Substitutions in a nanobody against a YCII-related domain-containing protein

The target was a YCII-related domain-containing protein from Actinomycetota: MAKYLIYFNQQWVGEHSQEWFLSRVAPSMAVIDAMKEAGVYVFAGGLEEGGPVFAADATSGTVRITDGPFAETAEHLGGFTVIDVPDLETAKMWAGRQAEGCGWPQELRLFGPEPDLGD

The starting binder was this nanobody, numbered sequentially along the chain: QVQLVETGGGLVQPGGSLRLSCTASGFTSDTYTDNWVRQAPGKGLEWLSSIKSRTGKITYADSVKGRFTISRDNAKNTLYLQMNSLQPDDTAVYFCARLDGASYIFSKLYWGQGTQVTVSS

Computed backbone of the complex, before any changes:
Amino acid sequence: MAKYLIYFNQQWVGEHSQEWFLSRVAPSMAVIDAMKEAGVYVFAGGLEEGGPVFAADATSGTVRITDGPFAETAEHLGGFTVIDVPDLETAKMWAGRQAEGCGWPQELRLFGPEPDLGD
Amino acid sequence: QVQLVETGGGLVQPGGSLRLSCTASGFTSDTYTDNWVRQAPGKGLEWLSSIKSRTGKITYADSVKGRFTISRDNAKNTLYLQMNSLQPDDTAVYFCARLDGASYIFSKLYWGQGTQVTVSS
Repeated sequence: MAKYLIYFNQQWVGEHSQEWFLSRVAPSMAVIDAMKEAGVYVFAGGLEEGGPVFAADATSGTVRITDGPFAETAEHLGGFTVIDVPDLETAKMWAGRQAEGCGWPQELRLFGPEPDLGD
Repeated sequence: QVQLVETGGGLVQPGGSLRLSCTASGFTSDTYTDNWVRQAPGKGLEWLSSIKSRTGKITYADSVKGRFTISRDNAKNTLYLQMNSLQPDDTAVYFCARLDGASYIFSKLYWGQGTQVTVSS
């Protein structure tokens, strides 16, 4: 078993009518429900568009919290799903189903080994 | 046990006005987008307007911009659509819909039963 991140940047969504977006709600949720039924679901969330963003940086030796993203980039995270699956082939299958359900591209990345954070 | 209930539909003459209401109950989240959508006889769904709960951002379809106004009374948990300058091709069943969540994915979409609006001489 290994954990994977399935995510998309908001810019990968593309431009669509509001009717099209409403049509994606049920198919995308059906993929999450299937992950839960298969016992591989850990977490999923869509990030609020236009929500407040803050950066935290202590590389100067002092913690600074600032408004806005740390770096000006062309893309930003739109949402993600964490799954716990037996192998990469299974992870790719779920990433494919997520891409189908949402209607826009997804990326799949492996988490590193979980650190022992106590307990 | 969540529920959306539309009221205020009816028969109106061309050029007339109606105000639709949609009362929400049983919802616990404060992050949602409320929508008005209509379906004319023999046609698909047409999105009309949305209002976001957290930001208050409002958007309209071009077909109704300037004639329809979406608003919300948070104390009454009621969504409104003021429809002015109604014409026969505004005849449809009007639905409110709540997208309960922060985005179009990983959220649930709830629909009311709809209310009939008929614009006819």

All structures and changes in binding were predicted by computation, and none was checked by measurement.

Introducing Tyr104 to Phe and Ser107 to Gly, both in the binder's CDR3 loop, was predicted to lower binding sharply. Tyr104 had hydrogen-bonded to target Gln18 and rested against Phe21, Leu22 and Val25, while Ser107 only grazed the target. The mutant could not be placed reliably, and this pair alone could not tell us which substitution mattered. The starting design remained the current lead.

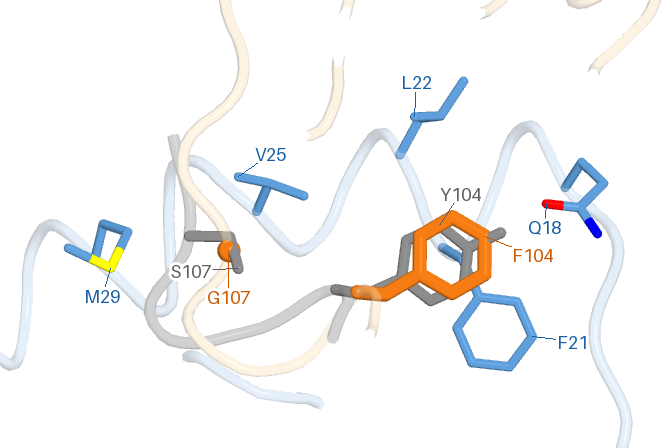
Tyr104 to Phe and Ser107 to Gly, with old side chains gray, new ones orange, and target Gln18, Phe21, Leu22, Val25 and Met29 blue. Throughout, dashed lines are the polar contacts of just the one model drawn; only those that persist from model to model count as bonds in the text.

According to the structural model, Ala102 to Lys with Tyr104 to Ile greatly decreased binding. Binder Ala102 had sat against target Glu48, where a lysine might offer a complementary charge, but isoleucine removed both the ring and the hydroxyl at 104. No dependable complex emerged to separate these effects.

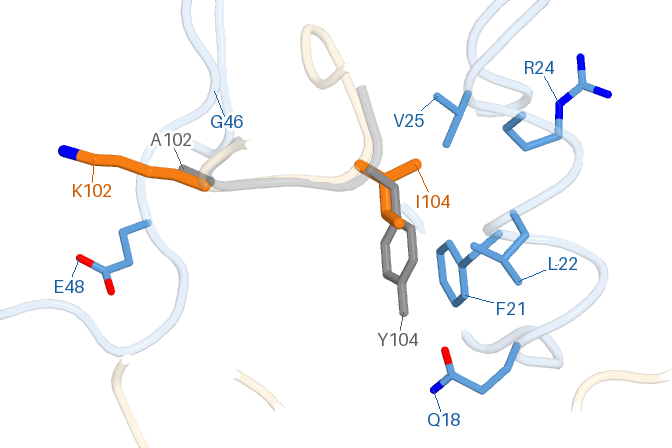
Ala102 to Lys and Tyr104 to Ile, near target Gln18, Phe21, Leu22, Val25 and Glu48.

Following Leu109 to Phe, also in CDR3, the nanobody was predicted to bind far more weakly. The leucine had leaned on the target's helical residues Leu22 and Val25. Perhaps a rigid ring was too bulky there, though the mutant's placement was too uncertain to say.

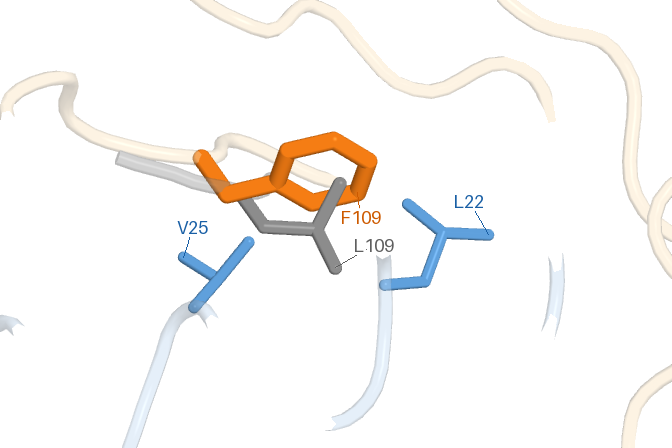
Leu109 to Phe, beside target Leu22 and Val25.

Note that the next pair, Arg54 to Lys in CDR2 and Leu99 to Val in CDR3, was expected to weaken the complex. Arg54 had formed a salt bridge with target Glu48, which the shorter lysine hardly reached. Val99 still touched target Val25, but binder Leu109 lost target Leu22. Either loss could have contributed.

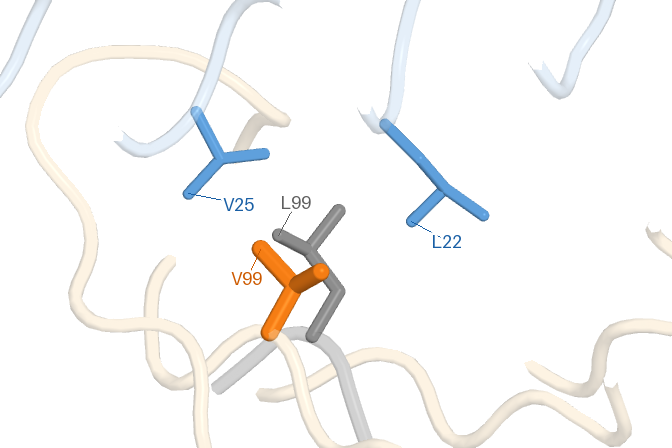
Leu99 to Val, beside target Leu22 and Val25.

Introducing Phe106 to Asn in CDR3 lowered predicted binding substantially. The ring had covered target Ile32, Ala44, Gly45, Gly46 and Gln98. Asparagine kept only Ala44 and added a hydrogen bond to target Tyr41, while binder Tyr104 and Ile105 also lost some packing. New polar bonding apparently could not replace a broad ring lying over the small residues of a strand.

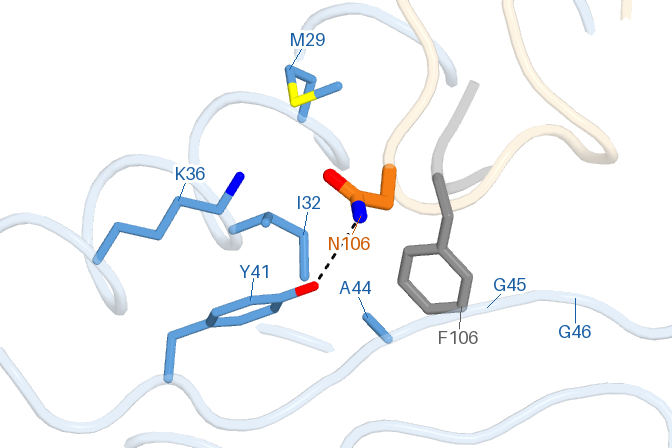
Phe106 to Asn, among target Ile32, Tyr41, Ala44, Gly45 and Gly46.

In the model, Ser103 to Arg with Leu109 to Val decreased binding by a wide margin. Where the CDR3 serine had scarcely made contact, arginine lay against target Phe8, Gly46 and Leu47 and hydrogen-bonded to Gln10 and the Leu47 backbone. Meanwhile binder Val109 lost target Leu22, and binder Leu99 shifted from Val25 to Leu22. Extra contacts thus guaranteed nothing, although neither substitution could be blamed individually.

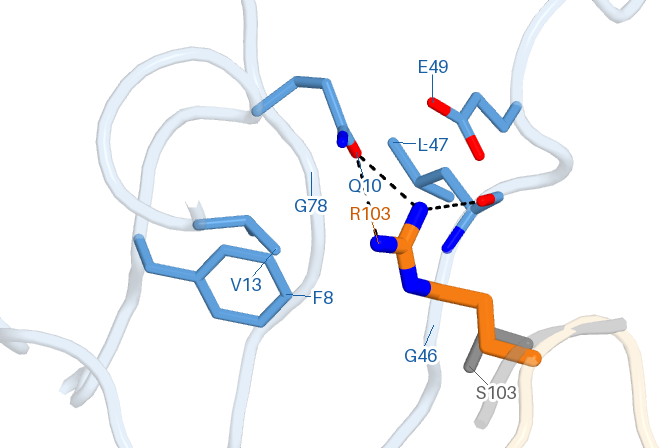
Ser103 to Arg, near target Phe8, Gln10, Gly46 and Leu47.

After Phe106 to Gln, the binder was predicted to hold the target much more weakly. No trustworthy arrangement replaced the ring's contacts around target Ile32 and Ala44. Both amides tried here had now fared poorly, suggesting a need for a large nonpolar surface.

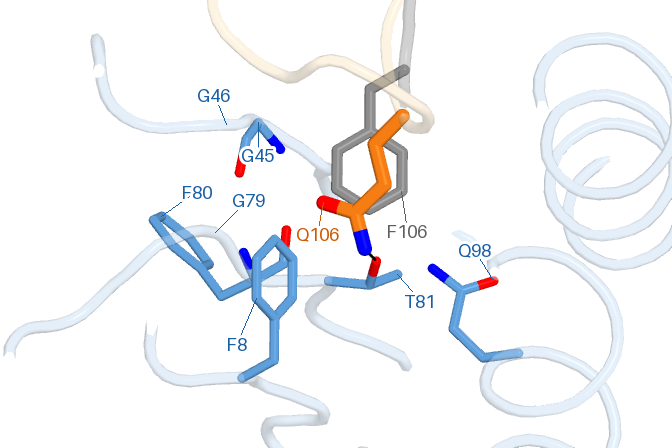
Phe106 to Gln, near target Gly45, Gly46, Phe80 and Gln98.

Ile105 to Pro, in CDR3, was expected to weaken the complex severely. Isoleucine had nestled among target Phe8, Ser28, Cys102 and Trp104. Proline offers less reach and restricts the backbone, so it may have distorted the loop, but there was no reliable structure to inspect.

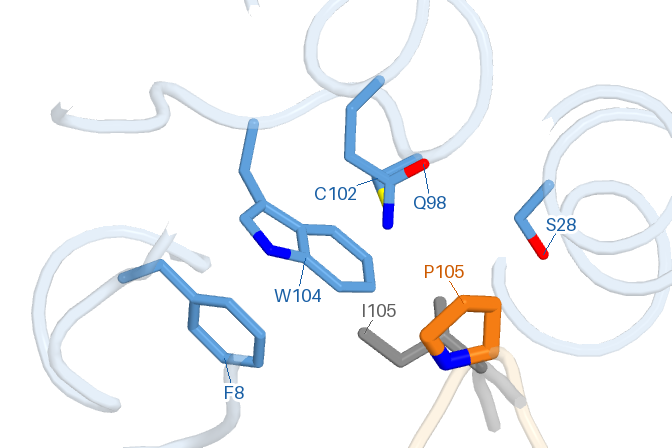
Ile105 to Pro, among target Phe8, Ser28, Gln98, Cys102 and Trp104.

Introducing Lys108 to Leu was predicted to cut binding drastically. This CDR3 lysine had merely brushed target Met29, and the mutant found no convincing position on the target. So slight a contact did not explain the result.

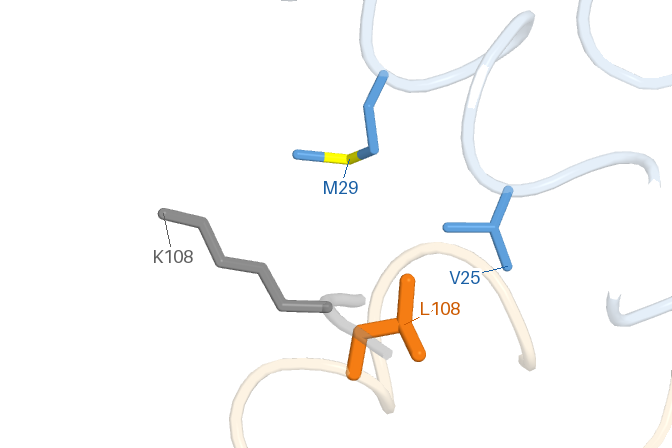
Lys108 to Leu, beside target Val25 and Met29.

According to the model, Ser107 to Gly by itself greatly decreased binding. Serine had only skimmed target Val25 and Met29, yet without it the binding geometry became uncertain. Glycine's flexibility may have unsettled this version of the loop. The current lead was still the starting design.

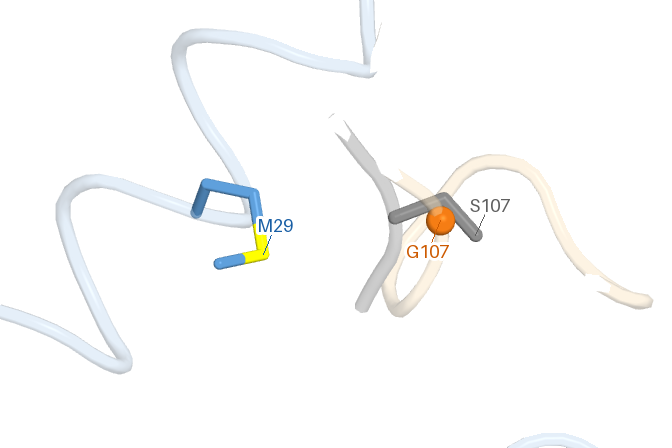
Ser107 to Gly, beside target Met29.

Following Ile105 to Phe together with Ser107 to Gly, the nanobody was predicted to bind more strongly. Phe105 kept target Phe8 and Cys102, gave up Ser28 and Trp104, and reached Gly45, Gly79, Phe80 and Gln98. Binder Phe106 gained target Met29, while binder Tyr104 lost target Leu22. Since the glycine alone had been harmful, the gain pointed to phenylalanine, which probably filled this hollow more completely. This double mutant became the current lead.

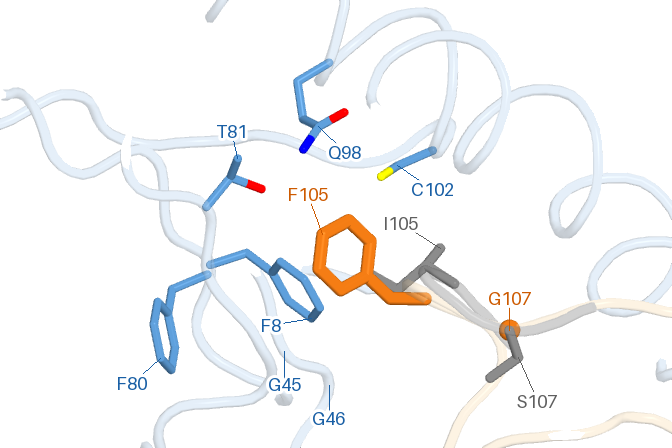
Ile105 to Phe and Ser107 to Gly, with target Phe8, Gly45, Phe80, Gln98 and Cys102.

On that background, Leu99 to Val was expected to weaken the complex considerably. Valine retained target Val25, and some contacts appeared elsewhere, but binder Phe106 lost target Met29 and binder Leu109 again lost target Leu22. The longer leucine may have helped position its neighbours.

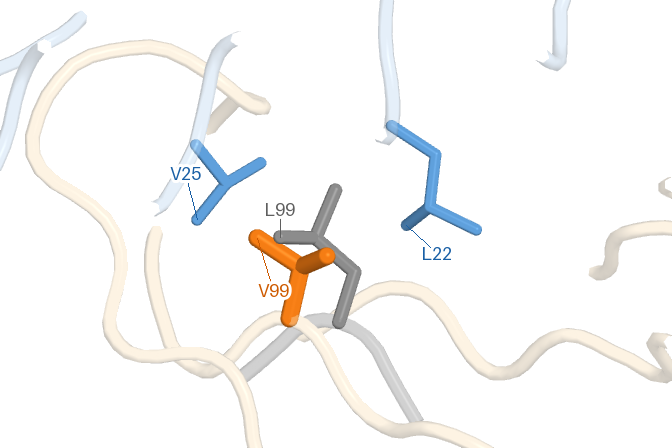
Leu99 to Val, with target Leu22 and Val25.

Introducing Tyr104 to Phe into the current lead lowered predicted binding steeply. Only the hydroxyl that bonded to target Gln18 was removed, yet the binder could no longer be positioned with confidence. That suggested an anchoring role for the hydrogen bond.

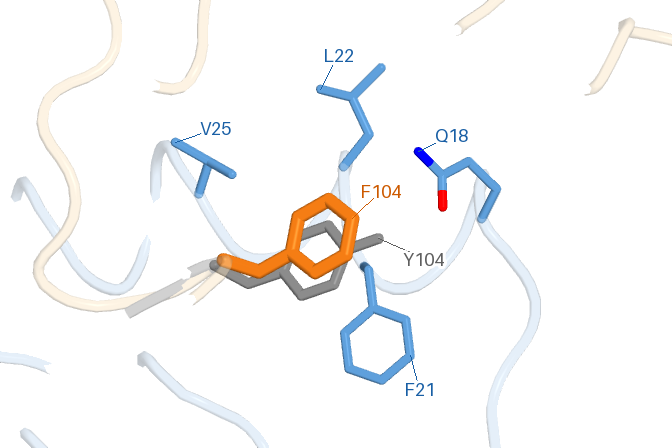
Tyr104 to Phe, near target Gln18, Phe21, Leu22 and Val25.

The model indicated that Arg54 to Lys with Phe105 to Trp strongly decreased binding. Lysine may have compromised the salt bridge to target Glu48, and tryptophan may have overfilled the space between target Phe8 and Cys102. Without a credible complex, both remained conjectures.

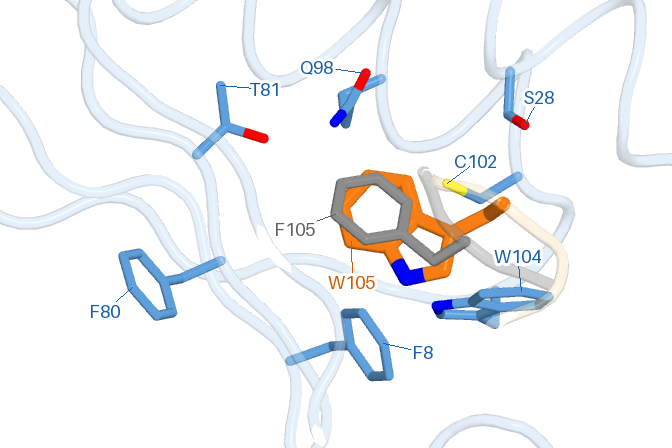
Phe105 to Trp, among target Phe8, Phe80, Gln98, Cys102 and Trp104.

Following Gly107 to Ala, the binder was predicted to grip the target more tightly. Like glycine, alanine made only glancing contact with target Val25 and Met29, so the contacts offered no explanation. Its methyl group may have steadied the loop by limiting backbone freedom. This mutant, carrying Phe105 and Ala107, became the current lead.

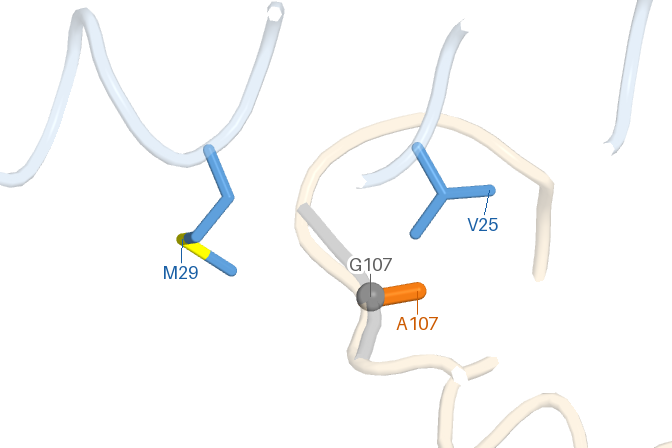
Gly107 to Ala, beside target Val25 and Met29.

With Ala107 in place, Tyr104 to Phe was expected to weaken the complex greatly. The ring stayed against target Phe21 and traded Val25 for Leu22, but the hydrogen bond to Gln18 vanished, and binder Phe105 lost a contact it now had with target Ile32. Once more, the ring alone seemed insufficient.

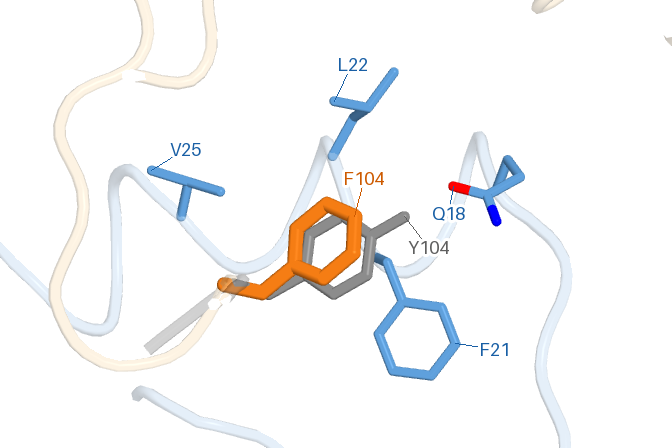
Tyr104 to Phe, with target Gln18, Phe21, Leu22 and Val25.

Introducing Phe105 to Ser was predicted to reduce binding heavily. Serine surrendered all of the ring's contacts, including target Phe8, Phe80 and Cys102, and rested only against target Trp104. Binder Phe106 also moved off target Met29. A small polar side chain presumably left the hollow underfilled.

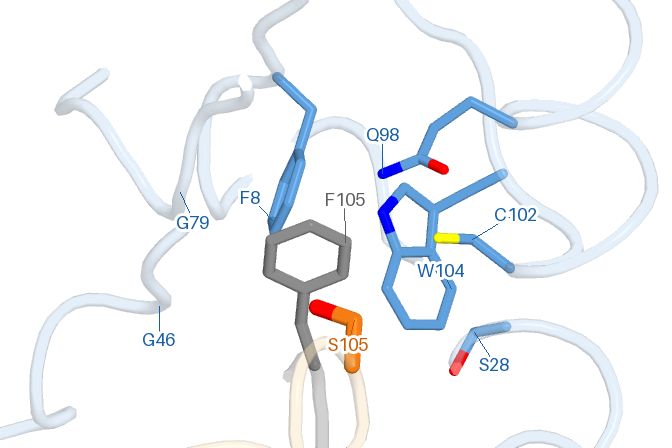
Phe105 to Ser, among target Phe8, Gly79, Gln98, Cys102 and Trp104.

The best design overall carried Ile105 to Phe and Ser107 to Ala, and was predicted to bind far better than the start: QVQLVETGGGLVQPGGSLRLSCTASGFTSDTYTDNWVRQAPGKGLEWLSSIKSRTGKITYADSVKGRFTISRDNAKNTLYLQMNSLQPDDTAVYFCARLDGASYFFAKLYWGQGTQVTVSS

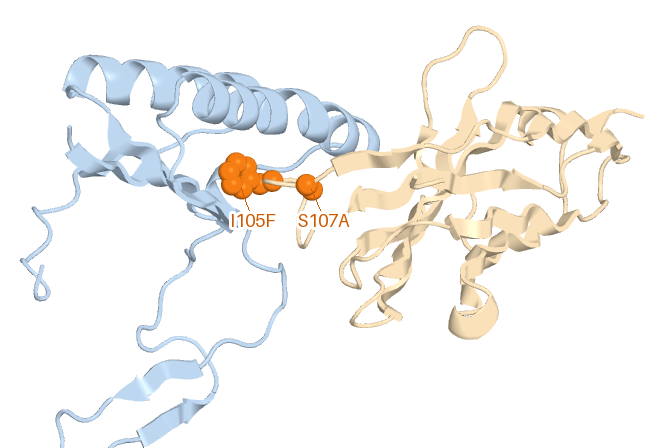
The whole final complex, with the target pale blue, the binder pale orange, and the substituted Phe105 and Ala107 side chains as orange spheres.

So what did this target want from a binder? The predictions favored three consecutive aromatic residues in CDR3. Tyr104 supplied a ring for target Phe21 and Val25 and a hydroxyl for Gln18. Phe105 filled the space lined by target Phe8, Phe80 and Cys102, and Phe106 covered target Met29, Ile32, Ala44 and Gly45. Just beyond them, alanine was preferred to glycine at 107.

Around that core, the predictions favored keeping leucines at binder positions 99 and 109 against the target's helical surface, and lysine at 108 despite its minimal contact. Binder Arg54 paired with target Glu48, which binder Ala102 also touched, though neither was changed alone. Framework Trp47 met target Gln18 and Glu19 and was never varied. The things to avoid, by these predictions, were losing the hydroxyl at 104, putting proline or serine at 105 or an amide at 106, shortening the leucine at 99, and enlarging the one at 109.